# Designing a minibinder against a DUF4142 protein

Our target is a DUF4142 domain-containing protein from Hyphomicrobiales.

Target sequence: MHRRQILSSIAALSAGFVATSAFAQATAKKTDPEAMGEAERKHAMMTMKVGALSLATSRIAEKKDTGPMVAQFAMFEVAEQETIADVLNSMKKSESAAKGSMTKPSEAEVMDMLDAEGKQMVEKLQGLSGTEFSKMYVMAQTEGHQKLLAIQEEYLKVGENREHLNVTKLARGQIKEHLKLLADIKTDLG

Starting minibinder: SARSRLEEARRLFDRVMRAESNGPVSSALALFVKHKYREFLATDGKSELLFERFEAMVRAVLDS

A model of the two together, with the target as the first chain:
Amino acid sequence: MHRRQILSSIAALSAGFVATSAFAQATAKKTDPEAMGEAERKHAMMTMKVGALSLATSRIAEKKDTGPMVAQFAMFEVAEQETIADVLNSMKKSESAAKGSMTKPSEAEVMDMLDAEGKQMVEKLQGLSGTEFSKMYVMAQTEGHQKLLAIQEEYLKVGENREHLNVTKLARGQIKEHLKLLADIKTDLG
Amino acid sequence: SARSRLEEARRLFDRVMRAESNGPVSSALALFVKHKYREFLATDGKSELLFERFEAMVRAVLDS
């Protein structure tokens, strides 16, 4: 037995194998591009929560007698928020629902996602009409889209899940387009 | 024309569906395209605006 083998053969090799296994396991967990971590869950939850109010109020706007710009925006917003909800839900499920499921949240599901302030906004908008409705709606949508944009940008700084990053980039692009539309409508309303 | 937009939209949609089948496009991204395609089809190809939005979505997905 060589002197080098005596020093390495008693304890260091056993500890080395255990430490290597623990290190590899921790490293794999942190770098897995398909893992749904805390950042992904937070992004999805916050996007769904803020988006739920935008969807609820846009479904109301579709039923109101508004001008053509508000009516078009509401139609786009309903379609976009239903799409984002469907996509985010499909990413949480282990089934193949993501491949072809084109579902939309029910009115009850959307209302259940709202906090007290969101429910108060829905109630207020239901009681408004004409220009008063349109001005309140555009203000609420602008504030909501600014929050949605910040949520996307926060995730893009820290996110590592490849699919979630791509979904977030697409959502961010649509949110920015909608903010431009809202600015145009605000100008038109005066 | 509406006919021309419907034909081009079908070609773009088929590209995305092949890319999903072959692996480069995830099912989540393909679902964005499916929703936008359905929205455009509901106009029977008459909306130039919805065609342009669909085309832009396809470009974004295929470049991702």

Every structure and every verdict on binding here is computed rather than measured.

## Along the binder's second and third helices

We begin with E39I. Glu39, on the binder's second helix, only grazes the target's Phe76 and Ala79. The model reports greatly impaired binding, and it cannot place the variant with confidence. Such light contacts don't explain so large a loss, though this spot may prefer a polar side chain.

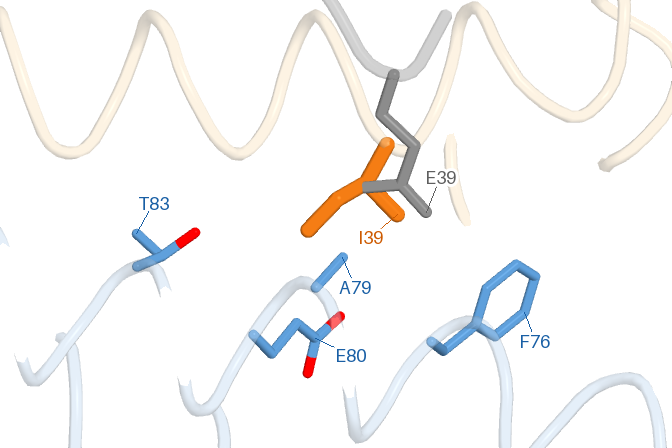
The E39I replacement near target Phe76, Ala79, Glu80 and Thr83, with the old side chain gray, the new one orange and target residues blue. The close-ups each come from a single predicted structure, whose polar contacts are dashed; only those that persist from model to model count as bonds in the text.

Next we alter the binder by L31F, on the same helix, where leucine rests against the target's Asp86 and Val87. The predicted grip loosens sharply, and no reliable pose emerges. Both side chains are hydrophobic, so I suspect the rigid ring is the wrong shape.

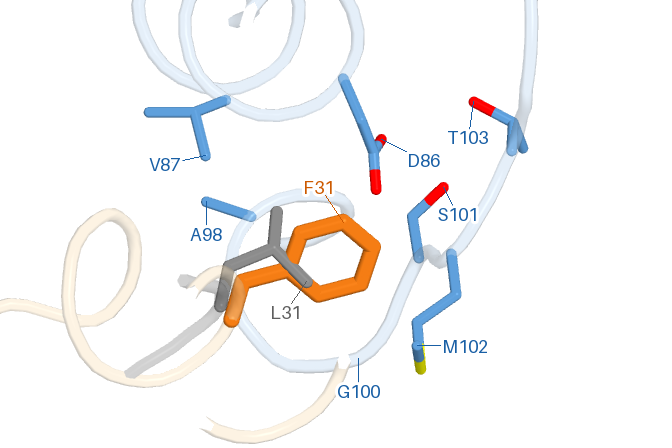
L31F laid onto the earlier design's pose, with target Asp86, Val87 and Met102.

Now take S26Y, in the loop before that helix. The binder's Ser26 lies against the target's Glu163 and hydrogen-bonds to it. The way I read the prediction, this is a large loss for binding. The placement becomes uncertain. Tyrosine keeps a hydroxyl, but at the end of a stiff ring it probably cannot serve the same partner.

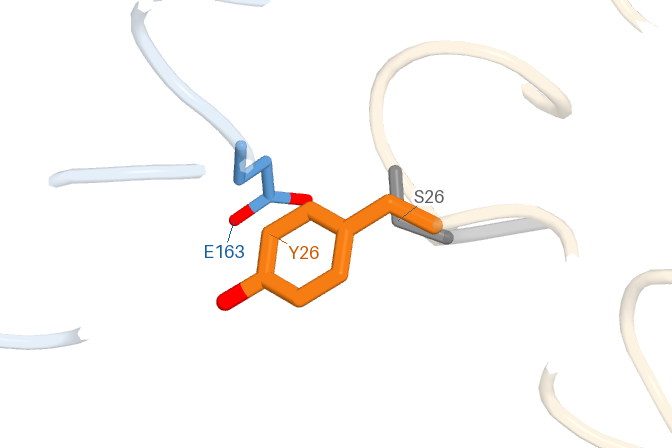
S26Y laid onto the earlier design's pose, beside target Glu163.

On the binder's third helix we try M57S, replacing a methionine that leans on the target's Leu170. Owing to this replacement, the modelled complex weakens greatly. There is no trustworthy pose, but serine is presumably too short and polar to cover that leucine.

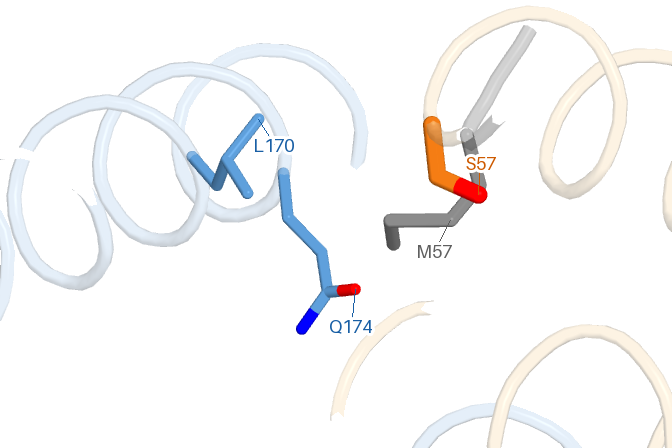
M57S with target Leu170 and Gln174.

Back on the second helix comes L29E. The binder's Leu29 nestles against the target's Asn166, Val167 and Leu170. For predicted binding, the replacement is strongly detrimental, and the model settles on no convincing arrangement. Burying a charge against valine and leucine would cost it its water with little in return.

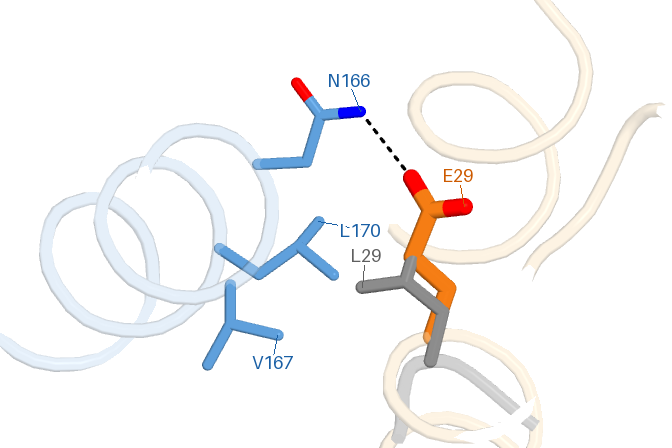
L29E with target Asn166, Val167 and Leu170.

One turn along is F32I. The binder's Phe32 reaches the target's Thr83, Ile84, Val87, Val167 and Leu170. The computation gives severely impaired binding, with no dependable pose. Isoleucine is hydrophobic too, but it likely cannot fill the space that the ring spans between the target's helices.

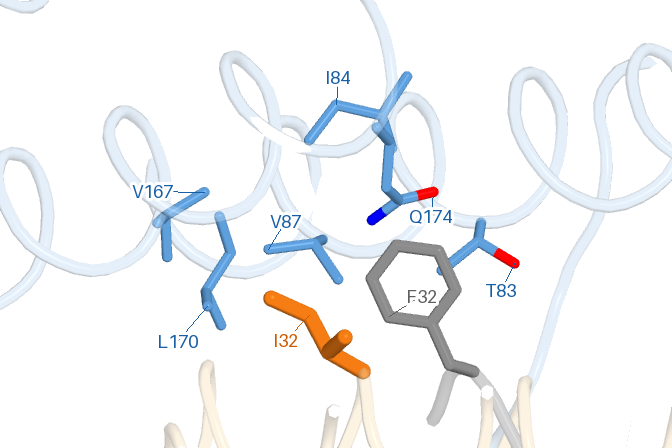
F32I among target Thr83, Ile84, Val87, Val167 and Leu170.

## Around the target's Phe76

We now alter the third helix by L50Y, where the binder's leucine sits against the target's Phe76. The predicted grip tightens greatly, and this becomes the best design so far. Tyr50 touches the same phenylalanine, so the gain may come from a broader, ring-to-ring fit.

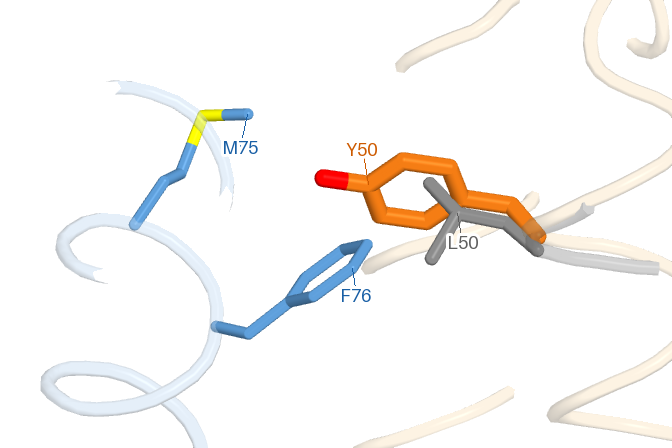
L50Y with target Met75 and Phe76.

With Tyr50 in place we try E39F; the binder's Glu39 now rests on the target's Ala79. As I see the modelling, it is a heavy loss for binding.

Phe39 does reach the target's Phe76 as well as Ala79, but the pose shifts. The binder's Lys36 gains a hydrogen bond to target Gln174, while its His35, Arg38 and Arg53 lose their packing on target Asp86, Met102 and Phe76, respectively. A hydrophobic side chain here seems to unsettle the wider fit, which would also account for the isoleucine result.

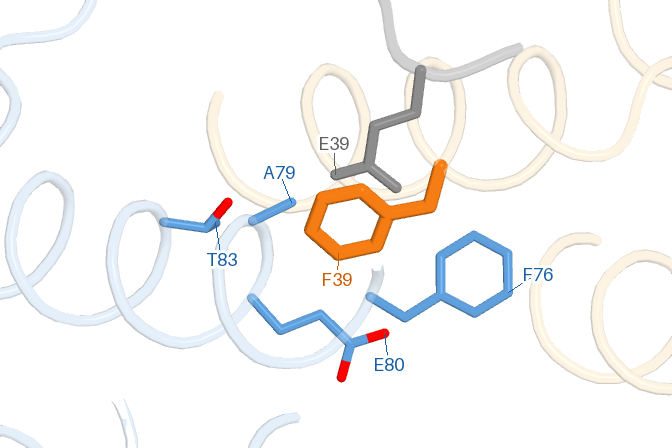
E39F with target Phe76, Ala79, Glu80 and Thr83.

## Near the target's Glu163 and Leu170

Consider A28N, early in the binder's second helix, where alanine tucks against the target's Met91 and Glu163. The modelled complex stays about as strong as before, so we keep alanine. Asn28 retains those neighbours and hydrogen-bonds to target Ser90 and Glu163, while the binder's Ser26 stops packing on Glu163. The new bonding may do little more than replace bonds to water.

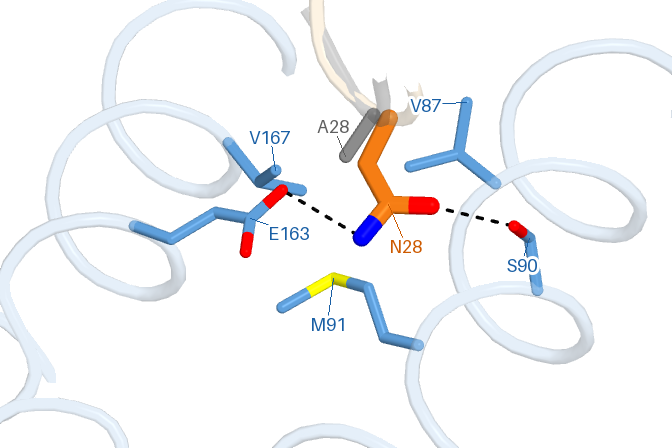
A28N with target Ser90, Met91 and Glu163.

Toward the end of the third helix we try A60Q. The binder's Ala60 hardly reaches the target's Leu170. For computed binding the replacement is beneficial, and we carry it forward. Gln60 now lies against that leucine, probably covering it with its methylene groups while the amide stays in water.

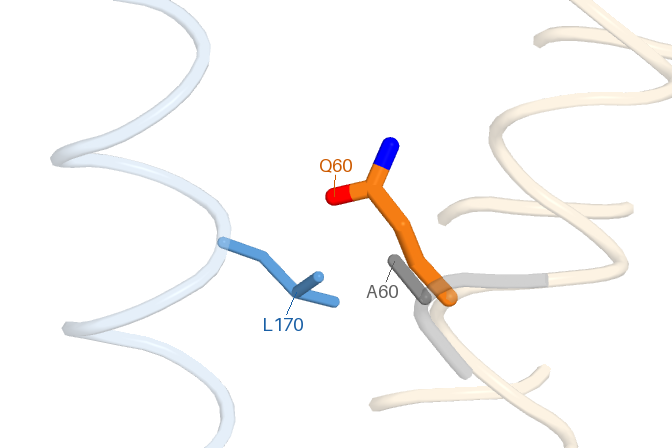
A60Q beside target Leu170.

## Between the target's helices

Now F32Y adds a hydroxyl to the binder's ring that contacts target Thr83, Ile84, Val87, Val167 and Leu170. The model indicates impaired binding, so the best design so far keeps phenylalanine.

Tyr32 hydrogen-bonds to the target's Glu80 and reaches Gln174, but leaves Val167. The binder's Met57 picks up target Gln174 and its Val61 picks up Leu170, yet its Arg53 loses a salt bridge with Glu80. Perhaps the hydroxyl takes that carboxylate away from a more valuable partner.

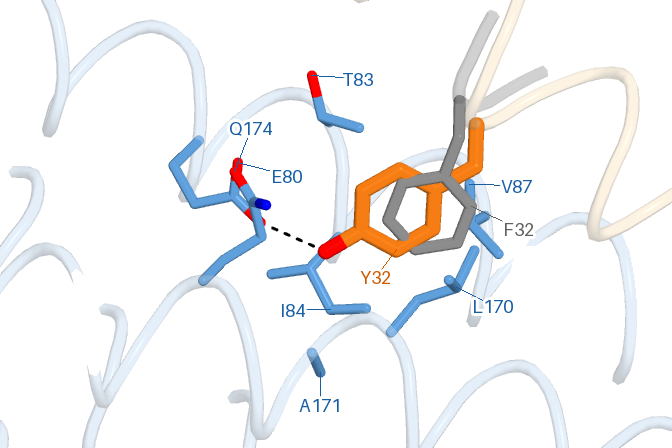
F32Y with target Glu80, Thr83, Ile84, Val87, Leu170 and Gln174.

Next the binder is altered by S27P/F32Y/A56R. Ser27, at the start of its second helix, brushes the target's Glu163; Phe32 occupies the hydrophobic site we just saw; and Ala56, on the third helix, has no steady partner. The predicted grip tightens, and all three replacements enter the best design so far.

Pro27 still only brushes Glu163. Tyr32 again bonds to target Glu80, now touching Ala171 too, and Arg56 forms a salt bridge with target Glu177. The binder's Tyr50 gains a hydrogen bond to target Gln72, while Met57, Val61 and Arg53 change as in the previous trial.

Since tyrosine alone scored a loss, its companions apparently more than compensate. The salt bridge could help, and so could a proline steadying the start of the helix, but neither is tested separately.

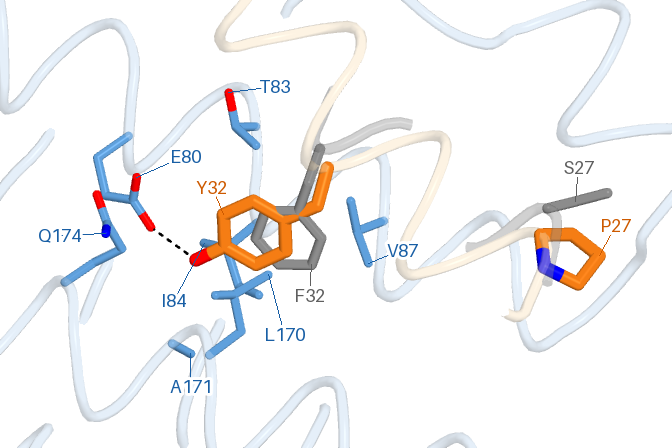
F32Y and S27P, with target Glu80, Thr83, Ile84, Val87, Leu170, Ala171 and Gln174.

## Facing the target's Asp86

On this background we revisit L31F, the binder's leucine still lying on target Asp86 and Val87. To my eye, the prediction is a major loss for binding. Once again the binder cannot be confidently placed, which supports the idea that the ring fits poorly here.

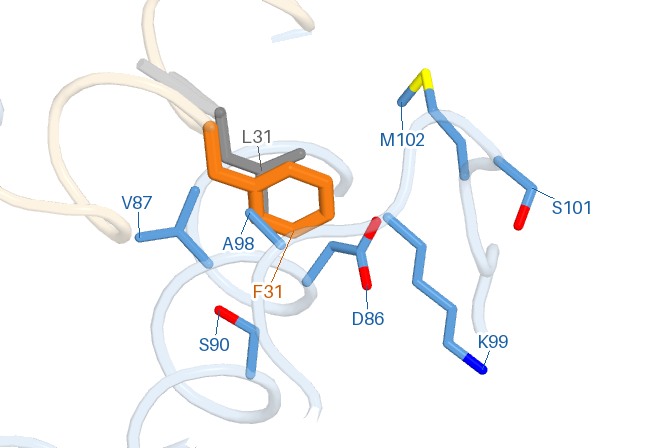
L31F with target Asp86, Val87, Ser90 and Met102.

A turn away is H35S. The binder's His35 fits against the target's Thr83, Asp86 and Met102, and hydrogen-bonds to Asp86. With serine there, the modelled complex weakens drastically and has no credible pose. Histidine offers both a packing surface and a hydrogen bond, and serine is probably too short to supply either.

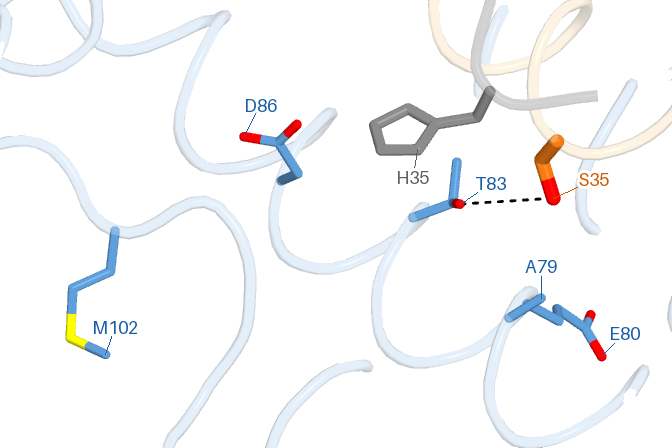
H35S with target Thr83, Asp86 and Met102.

## The edges of the interface

The next trial combines P27M/A28M/L49N. The binder's Pro27 skims target Glu163; Ala28 sits against Met91 and Glu163, bonding to the latter through the backbone; and Leu49, on the third helix, touches target Gln72 and Phe76. For predicted binding, the combination is very detrimental, leaving the pose unresolved. Methionine might crowd position 28, the helix might miss its proline, or asparagine might cover Phe76 poorly. We cannot apportion the blame.

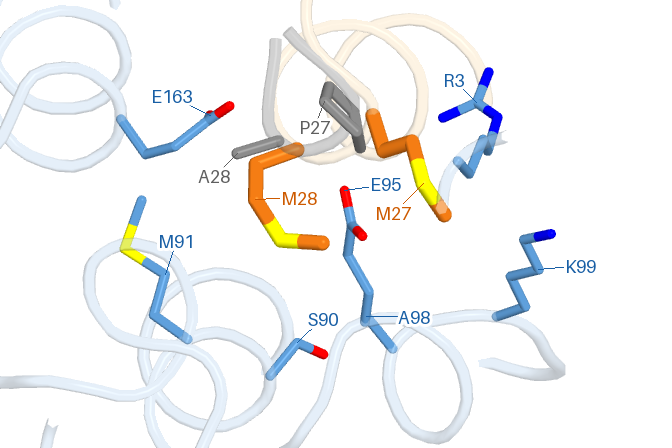
A28M and P27M, with target Ser90, Met91 and Glu163.

Then comes V61I, near the end of the binder's third helix, where valine meets the target's Leu170. The model's answer is impaired binding, so valine stays. Ile61 still meets Leu170, but the binder's Tyr32 loses touch with target Ala171, and its Tyr50 loses the bond to target Gln72. The extra carbon may nudge the binder out of its seat.

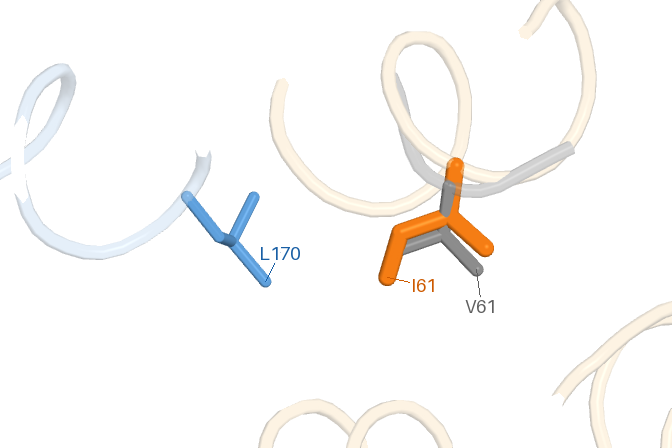
V61I beside target Leu170, with the old binder laid onto the new pose.

We return to the binder's loop with S26Q, where serine touches and hydrogen-bonds to the target's Glu163. The predicted grip remains much as it was, and serine is retained. Gln26 still lies against Glu163 but bonds to target Asn166 instead. Meanwhile the binder's Tyr32 and Met57 slip off target Ala171 and Leu170, respectively. A flexible polar side chain can evidently find another partner, which the rigid tyrosine may have been unable to do.

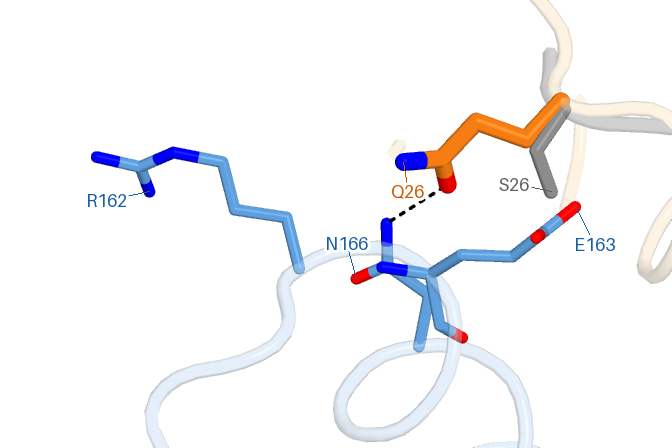
S26Q with target Arg162, Glu163 and Asn166.

Now Y50E replaces the binder's tyrosine that rests on target Phe76 and hydrogen-bonds to Gln72. I read the computed result as a loss for binding. Glu50 still touches Phe76, but the hydrogen bond is gone, as is the contact between the binder's Tyr32 and target Ala171. Taken with the leucine result, this suggests that Phe76 favors an aromatic partner.

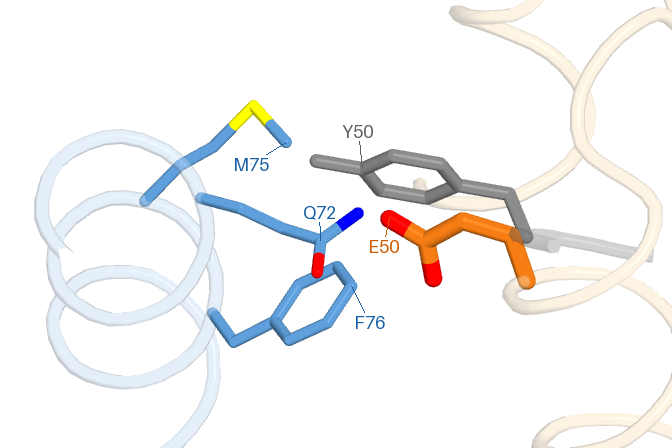
Y50E with target Gln72, Met75 and Phe76.

## What this target wants from a binder

The best design overall carries S27P/F32Y/L50Y/A56R/A60Q. It is predicted to bind far better than the starting design, with a confidently modelled interface.

Final sequence: SARSRLEEARRLFDRVMRAESNGPVSPALALYVKHKYREFLATDGKSELYFERFERMVRQVLDS

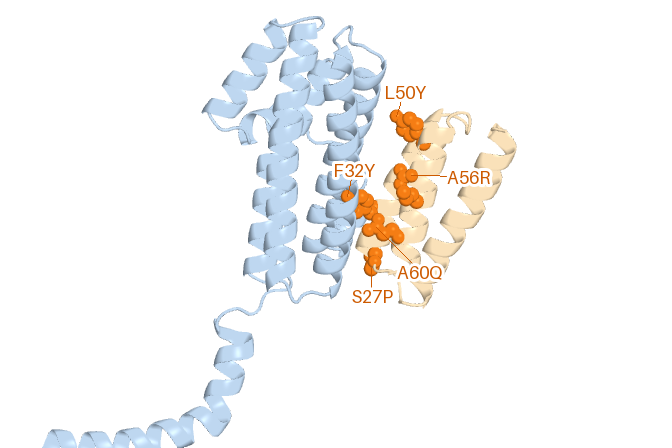
The whole final complex, with the target pale blue, the binder pale orange and the side chains that differ from the start as orange spheres.

The predictions favor a hydrophobic centre, with the binder's Leu29, Leu31 and an aromatic ring at position 32 covering the target's Ile84, Val87, Val167 and Leu170. Tyrosine at 32 is favored only in the company of Pro27 and Arg56. The binder's Met57, Gln60 and Val61 complete the cover over Leu170, and its Tyr50, against target Phe76, brings the largest predicted gain.

Around that centre, the predictions favor polar partners for the target's acidic residues. The binder's His35 meets target Asp86, its Ser26 meets Glu163, its Lys36 meets Glu80, and its Arg53 and Arg56 meet Glu177, although the lysine and arginines are never varied on their own. Glutamine at binder position 26 and asparagine at 28 are tolerated without a predicted gain.

The predictions argue against bulky rings at binder positions 26 and 31, hydrophobic replacements for Glu39, and glutamate at 29 or 50. They also disfavor shrinking the side chains at 32, 35 or 57, or enlarging Val61 to isoleucine. Throughout, a new contact seems to pay only when its benefit outweighs what it disturbs elsewhere.